# Reading an antibody interface on a DUF4259 protein, edit by edit

Our target is a DUF4259 domain-containing protein from Actinomycetota: MSDWNPKDPEALTTRYDLADWSVDDRADVAAALADAEIAHSWDGSELLVAQDTEQVVDAILDEIEDELDNHEDGDDESGEDNITEYELDEWSEGERKQLCDMLDNLDIGYRWDGTMLLVPIGVEAIVDSCLDSIDSRGVTFVDDNN

Our starting binder is an antibody Fv: VH: QVQLQESGPGLVKPSETLSLTCTVSGFSISDNGWHWVRQAPGKGLEWLGVIFVGYPLLYNTPFTSRLTISVDTSKNQFSLKLSSVTAADTAVYYCARPDNSQSAHWGQGTLVTVSS VL: EIVLTQSPDFQSVTPKEKVTITCRASQSVDDFLHWYQQKPDQSPKLLIKHASELLSGIPSRFSGSGSGTDFTLTINSLEAEDAATYYCQQRWSLLRTFGQGTKLEIK

Here is the predicted structure of the unmutated complex.
């Protein structure tokens, strides 16, 4: 069992900068590391591992990166067909949080890419209704917000 | 806290309609998704469908020709009807609310036996 | 329809051992993959939501990992009370689906 502790300032740690990887791709890395029983930690978008696991981690990252290259060729045809995007950058942080609360109550799958909401195809009518409700509240129901 | 309770006949004859009601207490049924799940004896969980109360959307599995899910908001209840039942429809039926908090909300389940 | 395939279907295990159950989705479900435990004659009990988020009151020996298509439930140091059937469920699609289940029994 490794007793590597990333919070120990004397720990021998290797860092990988995965900032240009998507949230989903970084999650794939975490899943692969867990499957390989490799202790890891995150510092934002940086992956931290014990230095002595570097060769195995390199192999895992290389394999996932090869999948990303092949997937990019295929994503134009199939991957984006499953997702609808909502740009909500002009909404307040509070309004986006309200939307998340509503979607959570409805058990609707979503994720964020910055201020862009990504949802599965097929839920648009529900999401649109939620957005209309929030927008109508901001205009119509000032008394409820007092 | 939130409680879900299935109710309905425990015995249904073949070719008849299975009818169950889920009563929700401690939480409003409005603006939520409400699910039916079943489990044949000794078998796995089988999701049947969801109704999103307050929205015009209902989604069912391949049972759509036989399955109806409905809601009565004044009674805080939602219901399941499955027509033309056979012995293959014998199962424990659960109503459930998806967990968007610390705990999932499932009913206790009710066994429905289809037997002549 | 998103098909979830669990492995193994059945495992006989010794107390205190580590148990790993996998769930593979036929397409990406992001992290909207949830794990349930069901003991005989009981309703299913949610253990983990969003692949890795352990619910309050669930023992820390349970953990989950994964995203996209490949997910793992781990029980570190199995207890006798963990004998149950375990199901993964995806909630990305409105047409929810369960895995076929993994039954754990004590040797």
């Amino acid at each position: 069992m490794s007793d590597w502790n990333p919070k120990d300032p004397e720990a021998l740690t290797t860092r990988y900068d995965l900032a240009d990887w998507s949230v989903d791709d970084r999650a794939d890395v975490a899943a692969a590391l867990a499957d390989a029983e490799i202790a890891h930690s995150w510092d934002g978008s940086e992956l931290l591992v014990a230095q002595d696991t570097e060769q195995v981690v390199d192999a895992i990252l290389d394999e996932i990166e090869d999948e990303l290259d092949n997937h990019e060729d295929g994503d134009d045809e199939s991957g984006e067909d499953n997702i609808t995007e909502y740009e909500l950058d002009e909404w307040s942080e509070g309004e986006r949080k309200q939307l998340c609360d509503m979607l959570d109550n409805l058990d609707i799958g979503y994720r964020w890419d910055g201020t862009m909401l990504l949802v599965p195809i097929g839920v648009e009518a529900i999401v649109d209704s939620c957005l209309d409700s929030i927008d109508s509240r901001g205009v119509t129901f000032v008394d409820d917000n007092n | 806290q939130v409680q879900l309770q299935e109710s309905g006949p425990g015995l249904v004859k073949p070719s008849e309609t299975l009818s169950l009601t889920c009563t929700v207490s401690g939480f409003s049924i409005s603006d939520n998704g409400w699910h039916w799940v079943r489990q044949a004896p000794g078998k796995g969980l089988e999701w049947l469908g969801v109704i999103f109360v307050g929205y015009p959307l209902l989604y069912n599995t391949p049972f759509t020709s036989r399955l109806t899910i409905s809601v009565d908001t004044s009674k805080n209840q939602f219901s399941l009807k499955l027509s033309s039942v056979t012995a293959a429809d014998t199962a424990v039926y659960y109503c459930a609310r998806p967990d968007n908090s610390q705990s999932a909300h499932w009913g206790q389940g009710t066994l429905v036996t289809v037997s002549s | 329809e998103i098909v979830l395939t669990q492995s193994p279907d059945f495992q006989s295990v010794t107390p205190k051992e580590k148990v790993t159950i996998t769930c593979r989705a036929s397409q990406s479900v992001d992290d909207f993959l949830h794990w349930y435990q069901q003991k005989p004659d009981q309703s299913p009990k949610l253990l983990i939501k969003h692949a890795s988020e352990l619910l309050s009151g669930i023992p820390s020996r349970f953990s989950g990992s994964g995203s996209g298509t490949d997910f793992t439930l781990t029980i570190n140091s199995l207890e006798a009370e963990d004998a149950a059937t375990y199901y993964c469920q995806q909630r990305w699609s409105l047409l929810r689906t369960f895995g076929q289940g993994t039954k754990l029994e004590i040797k």

Numbering runs sequentially along each chain, rather than by an antibody scheme. All structures here are computed, and effects on binding are judged from those models, not measured.

The site centers on a target loop running from D107 to Y110, with helices and strands alongside. Heavy F52 and Y55 lie against target L106 and I126. Light F32 and W92 cover target G109 and Y110, while light R91 and R96 form salt bridges with target D107. Each step edits the running best and is compared with it.

## 1. Light F32V

We begin with light F32V, and the prediction is worse binding. In CDR-L1, the phenylalanine rests against target G109 and Y110. With valine, the binder cannot be placed reliably. Glycine leaves the backbone exposed, and a short, branched side chain probably cannot reach far enough to cover it.

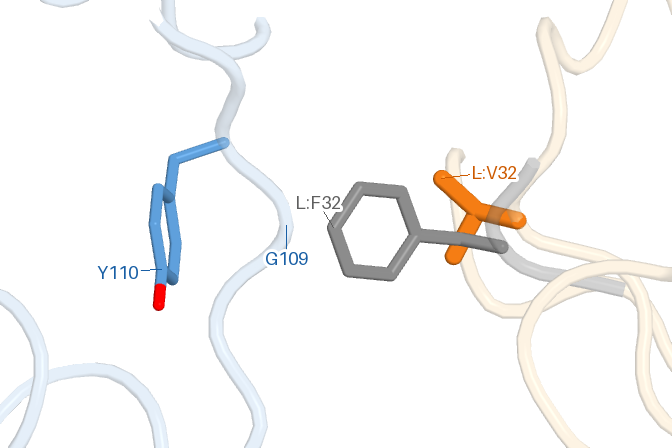
Light F32V is laid onto the earlier pose beside target G109 and Y110, with the old side chain gray, the new one orange and target residues blue. Dashes in these pictures mark polar contacts in a single prediction; only those that persist from model to model count as bonds in the text.

## 2. Heavy L57P and light R91L

With heavy L57P and light R91L, the binder is predicted to hold the target more loosely. Heavy L57, in CDR-H2, has no consistent contact, whereas light R91, in CDR-L3, pairs with target D107. The variant yields no dependable pose. Losing that charge pair is a plausible cause, but proline could also distort its loop.

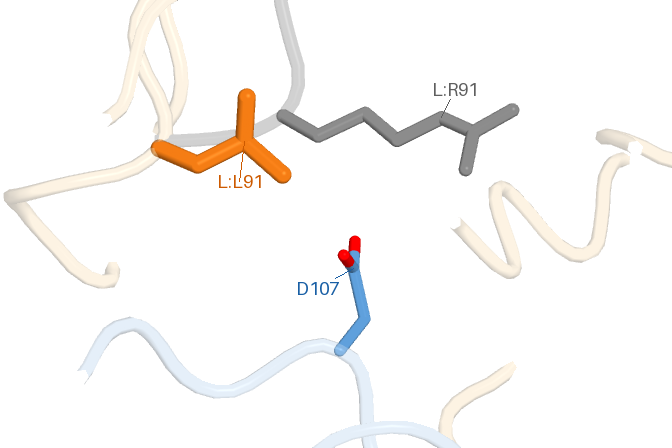
Light R91L is shown with target D107.

## 3. Light F32L

The modelled light F32L variant looks like neither a better nor a worse binder than the running best. Leucine keeps the contact with target G109 and gives up Y110. The pose shifts, and heavy H35 gains a hydrogen bond to target D107. Leucine's longer reach may explain why it fares better than valine. We keep phenylalanine.

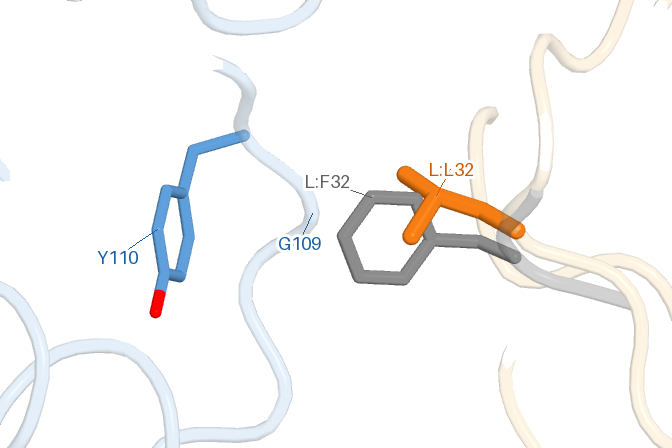
Light F32L is shown beside target G109 and Y110.

## 4. Heavy P98L/N100F

The computed effect of heavy P98L/N100F on binding is detrimental. In CDR-H3, the proline sits against target D107 and the asparagine hydrogen-bonds to target N105. Afterward, no convincing arrangement emerges. Larger hydrophobic groups may suit this polar patch poorly, though we cannot separate the two edits.

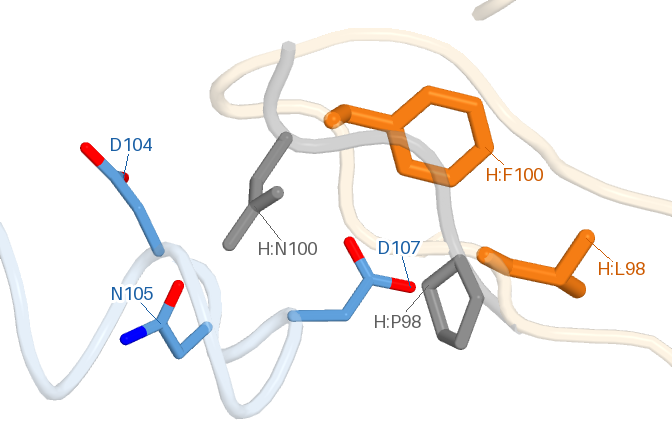
Heavy P98L/N100F is laid onto the earlier pose near target D104, N105 and D107.

## 5. Heavy Y59A/N100W

The heavy Y59A/N100W variant is expected to bind less tightly than the running best. Heavy Y59, in CDR-H2, has no regular target partner, while heavy N100 bonds to target N105. The new pose is uncertain. This is our second setback with an aromatic at heavy position 100, which is suggestive, but each came with another edit.

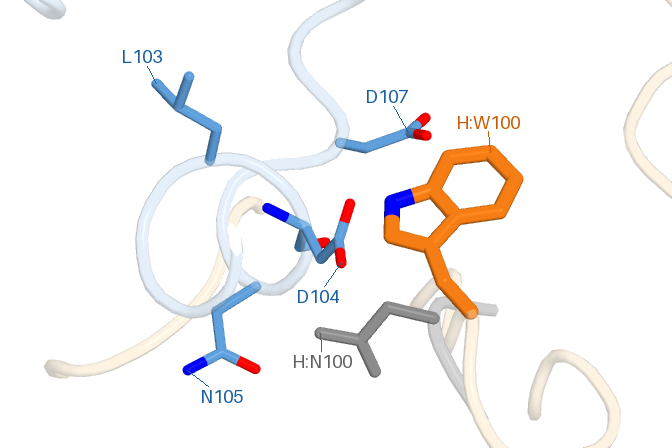
Heavy N100W is laid onto the earlier pose near target L103, D104, N105 and D107.

## 6. Heavy L57K

For heavy L57K, the predicted verdict is worse. This CDR-H2 leucine has no steady hold on the target, and the lysine variant has no trustworthy pose. The contacts do not explain the result.

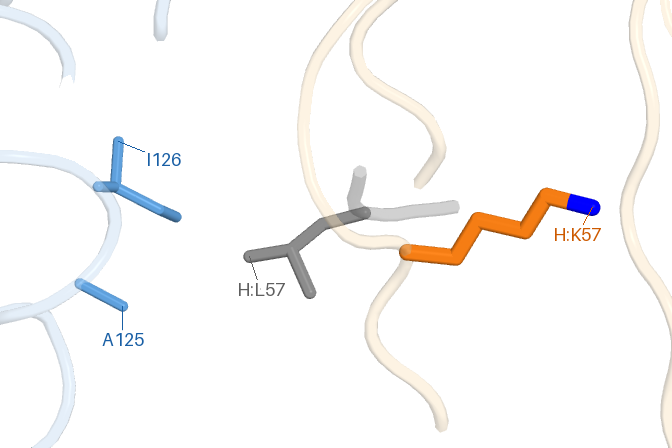
Heavy L57K is shown near target A125 and I126.

## 7. Light R96K

With light R96K, the binder is predicted to grip the target more tightly. In CDR-L3, lysine still touches target D107 and hydrogen-bonds to its backbone, but the salt bridge disappears.

As the pose shifts, heavy L57 meets target S129, light Q27 hydrogen-bonds to target N82, and light W92 forms a backbone-to-backbone hydrogen bond with target G109. Heavy F52 loses target I108. The benefit may come from this broader resettling. We carry the edit forward.

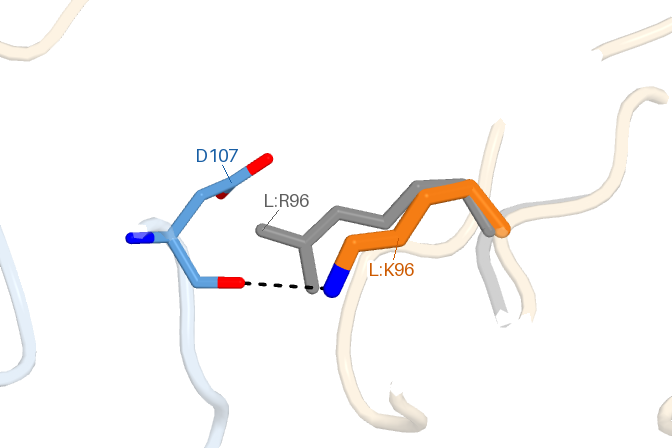
Light R96K is shown at target D107, with the old binder laid onto the new pose.

## 8. Heavy F52I and light W92M

The variant with heavy F52I and light W92M looks, in the model, like a worse binder than the running best. Heavy F52, in CDR-H2, touches target L106. Light W92, in CDR-L3, spans target I83, G109, Y110 and P120. Without these rings, no reliable pose appears. Smaller side chains probably cover less of this surface, but either edit could be responsible.

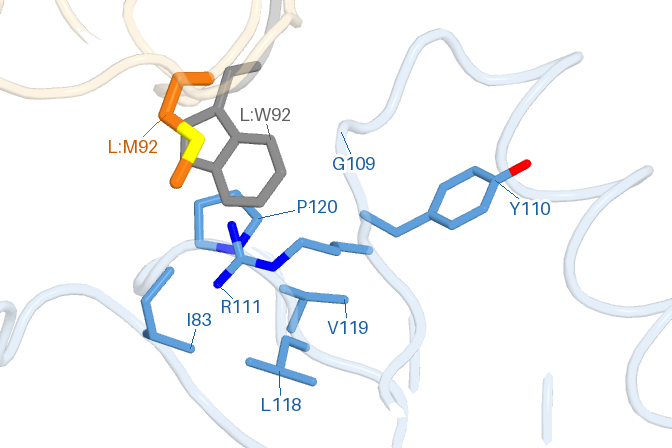
Light W92M is laid onto the earlier pose among target residues including I83, G109, Y110 and P120.

## 9. Heavy G33A and light D30L

The predicted effect of heavy G33A with light D30L is favorable. In CDR-H1, the glycine only grazes target N105. Alanine makes a backbone-to-backbone hydrogen bond with it and nestles against target L106, a natural partner for a methyl group. In CDR-L1, leucine gives up aspartate's salt bridge with target R111 but still lies against that residue.

The binder also adopts a different pose, so neither edit earns the credit alone. Both join the running best.

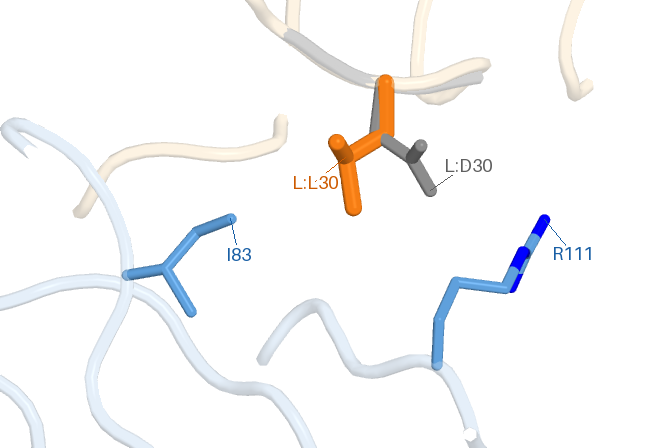
Light D30L is shown near target I83 and R111, with the old binder laid onto the new pose.

## 10. Heavy D99A

The heavy D99A variant is expected to bind less tightly than the running best. Neither residue at this CDR-H3 position makes a lasting target contact. The pose shifts, but the contacts offer no explanation, and we retain aspartate.

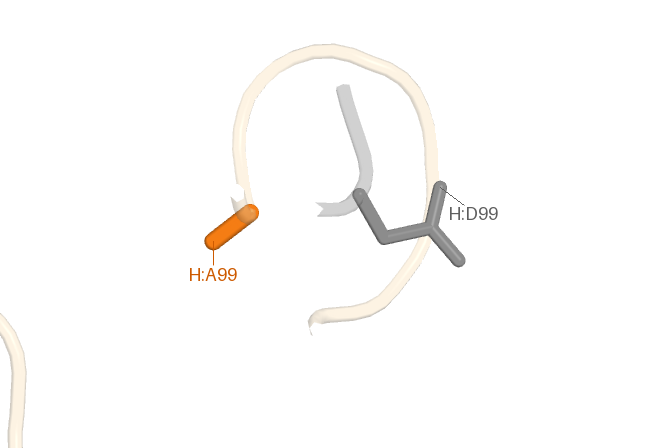
Heavy D99A is shown with the old binder laid onto the new pose and no target residue close enough to draw.

## 11. Light K96R

Next comes light K96R, and the prediction is better binding. Arginine keeps the hydrogen bond to the backbone of target D107 and restores the salt bridge as the pose shifts. We carry it forward, undoing step 7.

Notice that opposite edits have each helped. Heavy G33A and light D30L arrived in between, so the preferred basic residue apparently depends on the surrounding sequence and pose.

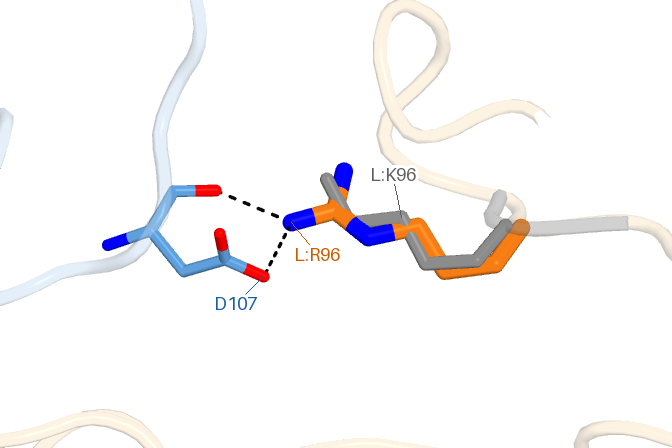
Light K96R is shown at target D107, with the old binder laid onto the new pose.

## 12. Light F32Y

With light F32Y, modelled binding is looser. The CDR-L1 phenylalanine now covers target G109, Y110 and R111. Tyrosine keeps the first two and hydrogen-bonds to the backbone of target Y110, while light L30 takes up contact with target R111 in a shifted pose. The new bond may not repay the cost of accommodating a hydroxyl.

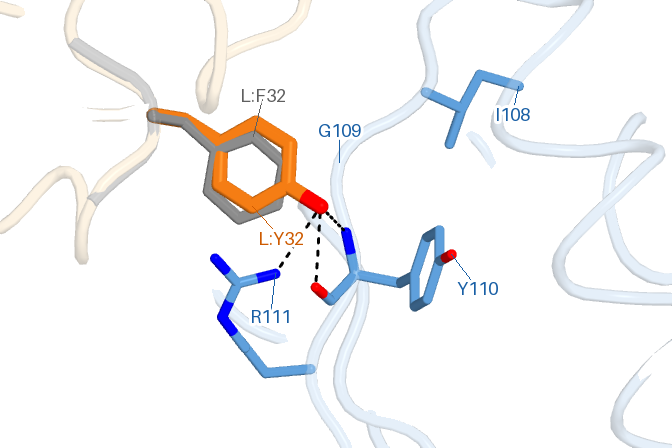
Light F32Y is shown beside target I108 through R111, with the old binder laid onto the new pose.

## 13. Heavy P56S/D99A

The modelled heavy P56S/D99A variant looks like a better binder than the running best. In CDR-H2, the proline has no consistent contact, and serine only brushes target I126. Heavy position 99 still has no steady partner. Elsewhere, the shifted pose brings heavy N32 against target N105 and heavy N100 against target D107.

Heavy D99A alone was unfavorable, so replacing proline may help by relaxing its loop. However, light position 96 has also changed since then, so the serine's effect is not isolated. We keep both edits.

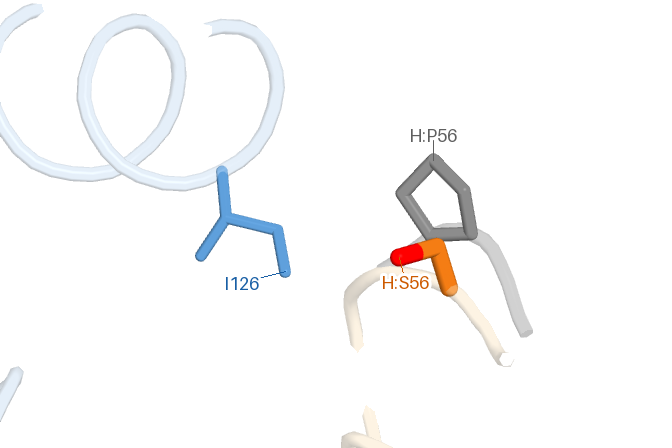
Heavy P56S is shown near target I126, with the old binder laid onto the new pose.

## 14. Heavy N32D/A33P

The computed effect of heavy N32D/A33P on binding is strongly detrimental. These CDR-H1 positions lose their hold on target N105 and L106, leaving proline just skimming target D107. Heavy H35 and N100 lose contacts with target D107, and heavy F52 loses target I108.

Proline cannot donate a backbone hydrogen bond, and aspartate brings negative charge toward an acidic patch. Either could contribute.

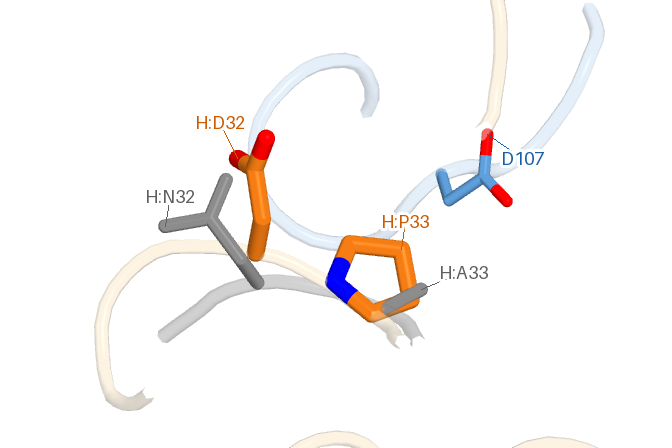
Heavy N32D/A33P is shown near target D107, with the old binder laid onto the new pose.

## 15. Heavy A33T/Y55F

The heavy A33T/Y55F variant is expected to bind far less tightly than the running best. Threonine trades alanine's contacts for a hydrogen bond to the backbone of target L106. In CDR-H2, phenylalanine retains target L106, I126 and C130 but loses S129.

Heavy P98 gains contact with target D107, while heavy N32, H35 and F52 lose target N105, D107 and I108, respectively. Threonine's branch may crowd CDR-H1, although the missing tyrosine hydroxyl could matter too.

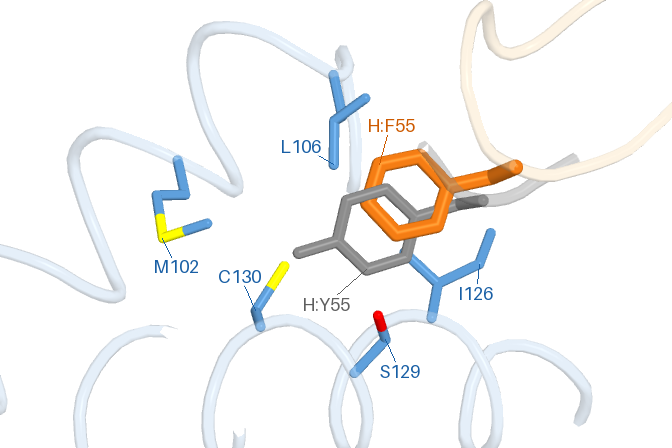
Heavy Y55F is shown among target M102, L106, I126, S129 and C130.

## The overall best

The design from step 13 ranks highest, with predicted binding far better than the start. It carries heavy G33A/P56S/D99A and light D30L: VH: QVQLQESGPGLVKPSETLSLTCTVSGFSISDNAWHWVRQAPGKGLEWLGVIFVGYSLLYNTPFTSRLTISVDTSKNQFSLKLSSVTAADTAVYYCARPANSQSAHWGQGTLVTVSS VL: EIVLTQSPDFQSVTPKEKVTITCRASQSVLDFLHWYQQKPDQSPKLLIKHASELLSGIPSRFSGSGSGTDFTLTINSLEAEDAATYYCQQRWSLLRTFGQGTKLEIK

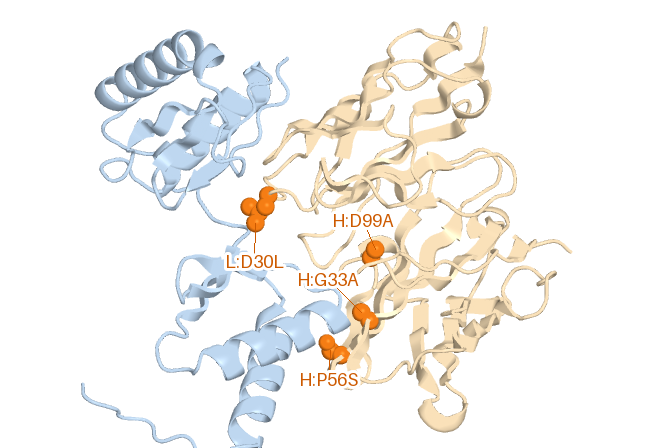
The final complex shows the target in pale blue and the binder in pale orange, with side chains that differ from the start as orange spheres.

## What this target wants

The predictions favor surrounding target D107 with polar partners: salt bridges from light R91 and R96, and hydrogen bonds from heavy H35 and N100. At light position 96, the choice between arginine and lysine appears to depend on context.

Around that center, they favor broad hydrophobic coverage. Heavy F52 and Y55 cover target L106 and I126, light F32 and W92 cover target G109 and Y110, and light L94 meets target V123. Leucine is tolerated at light position 32. At heavy position 33, the best design has a small alanine, close against target N105 and L106.

The predictions disfavor valine or tyrosine at light position 32 and lysine at heavy position 57. With less certainty, because the edits came in pairs, they also discourage proline or threonine at heavy position 33, aromatics at heavy position 100, and removing the charge of light R91 or the rings of heavy F52 and light W92.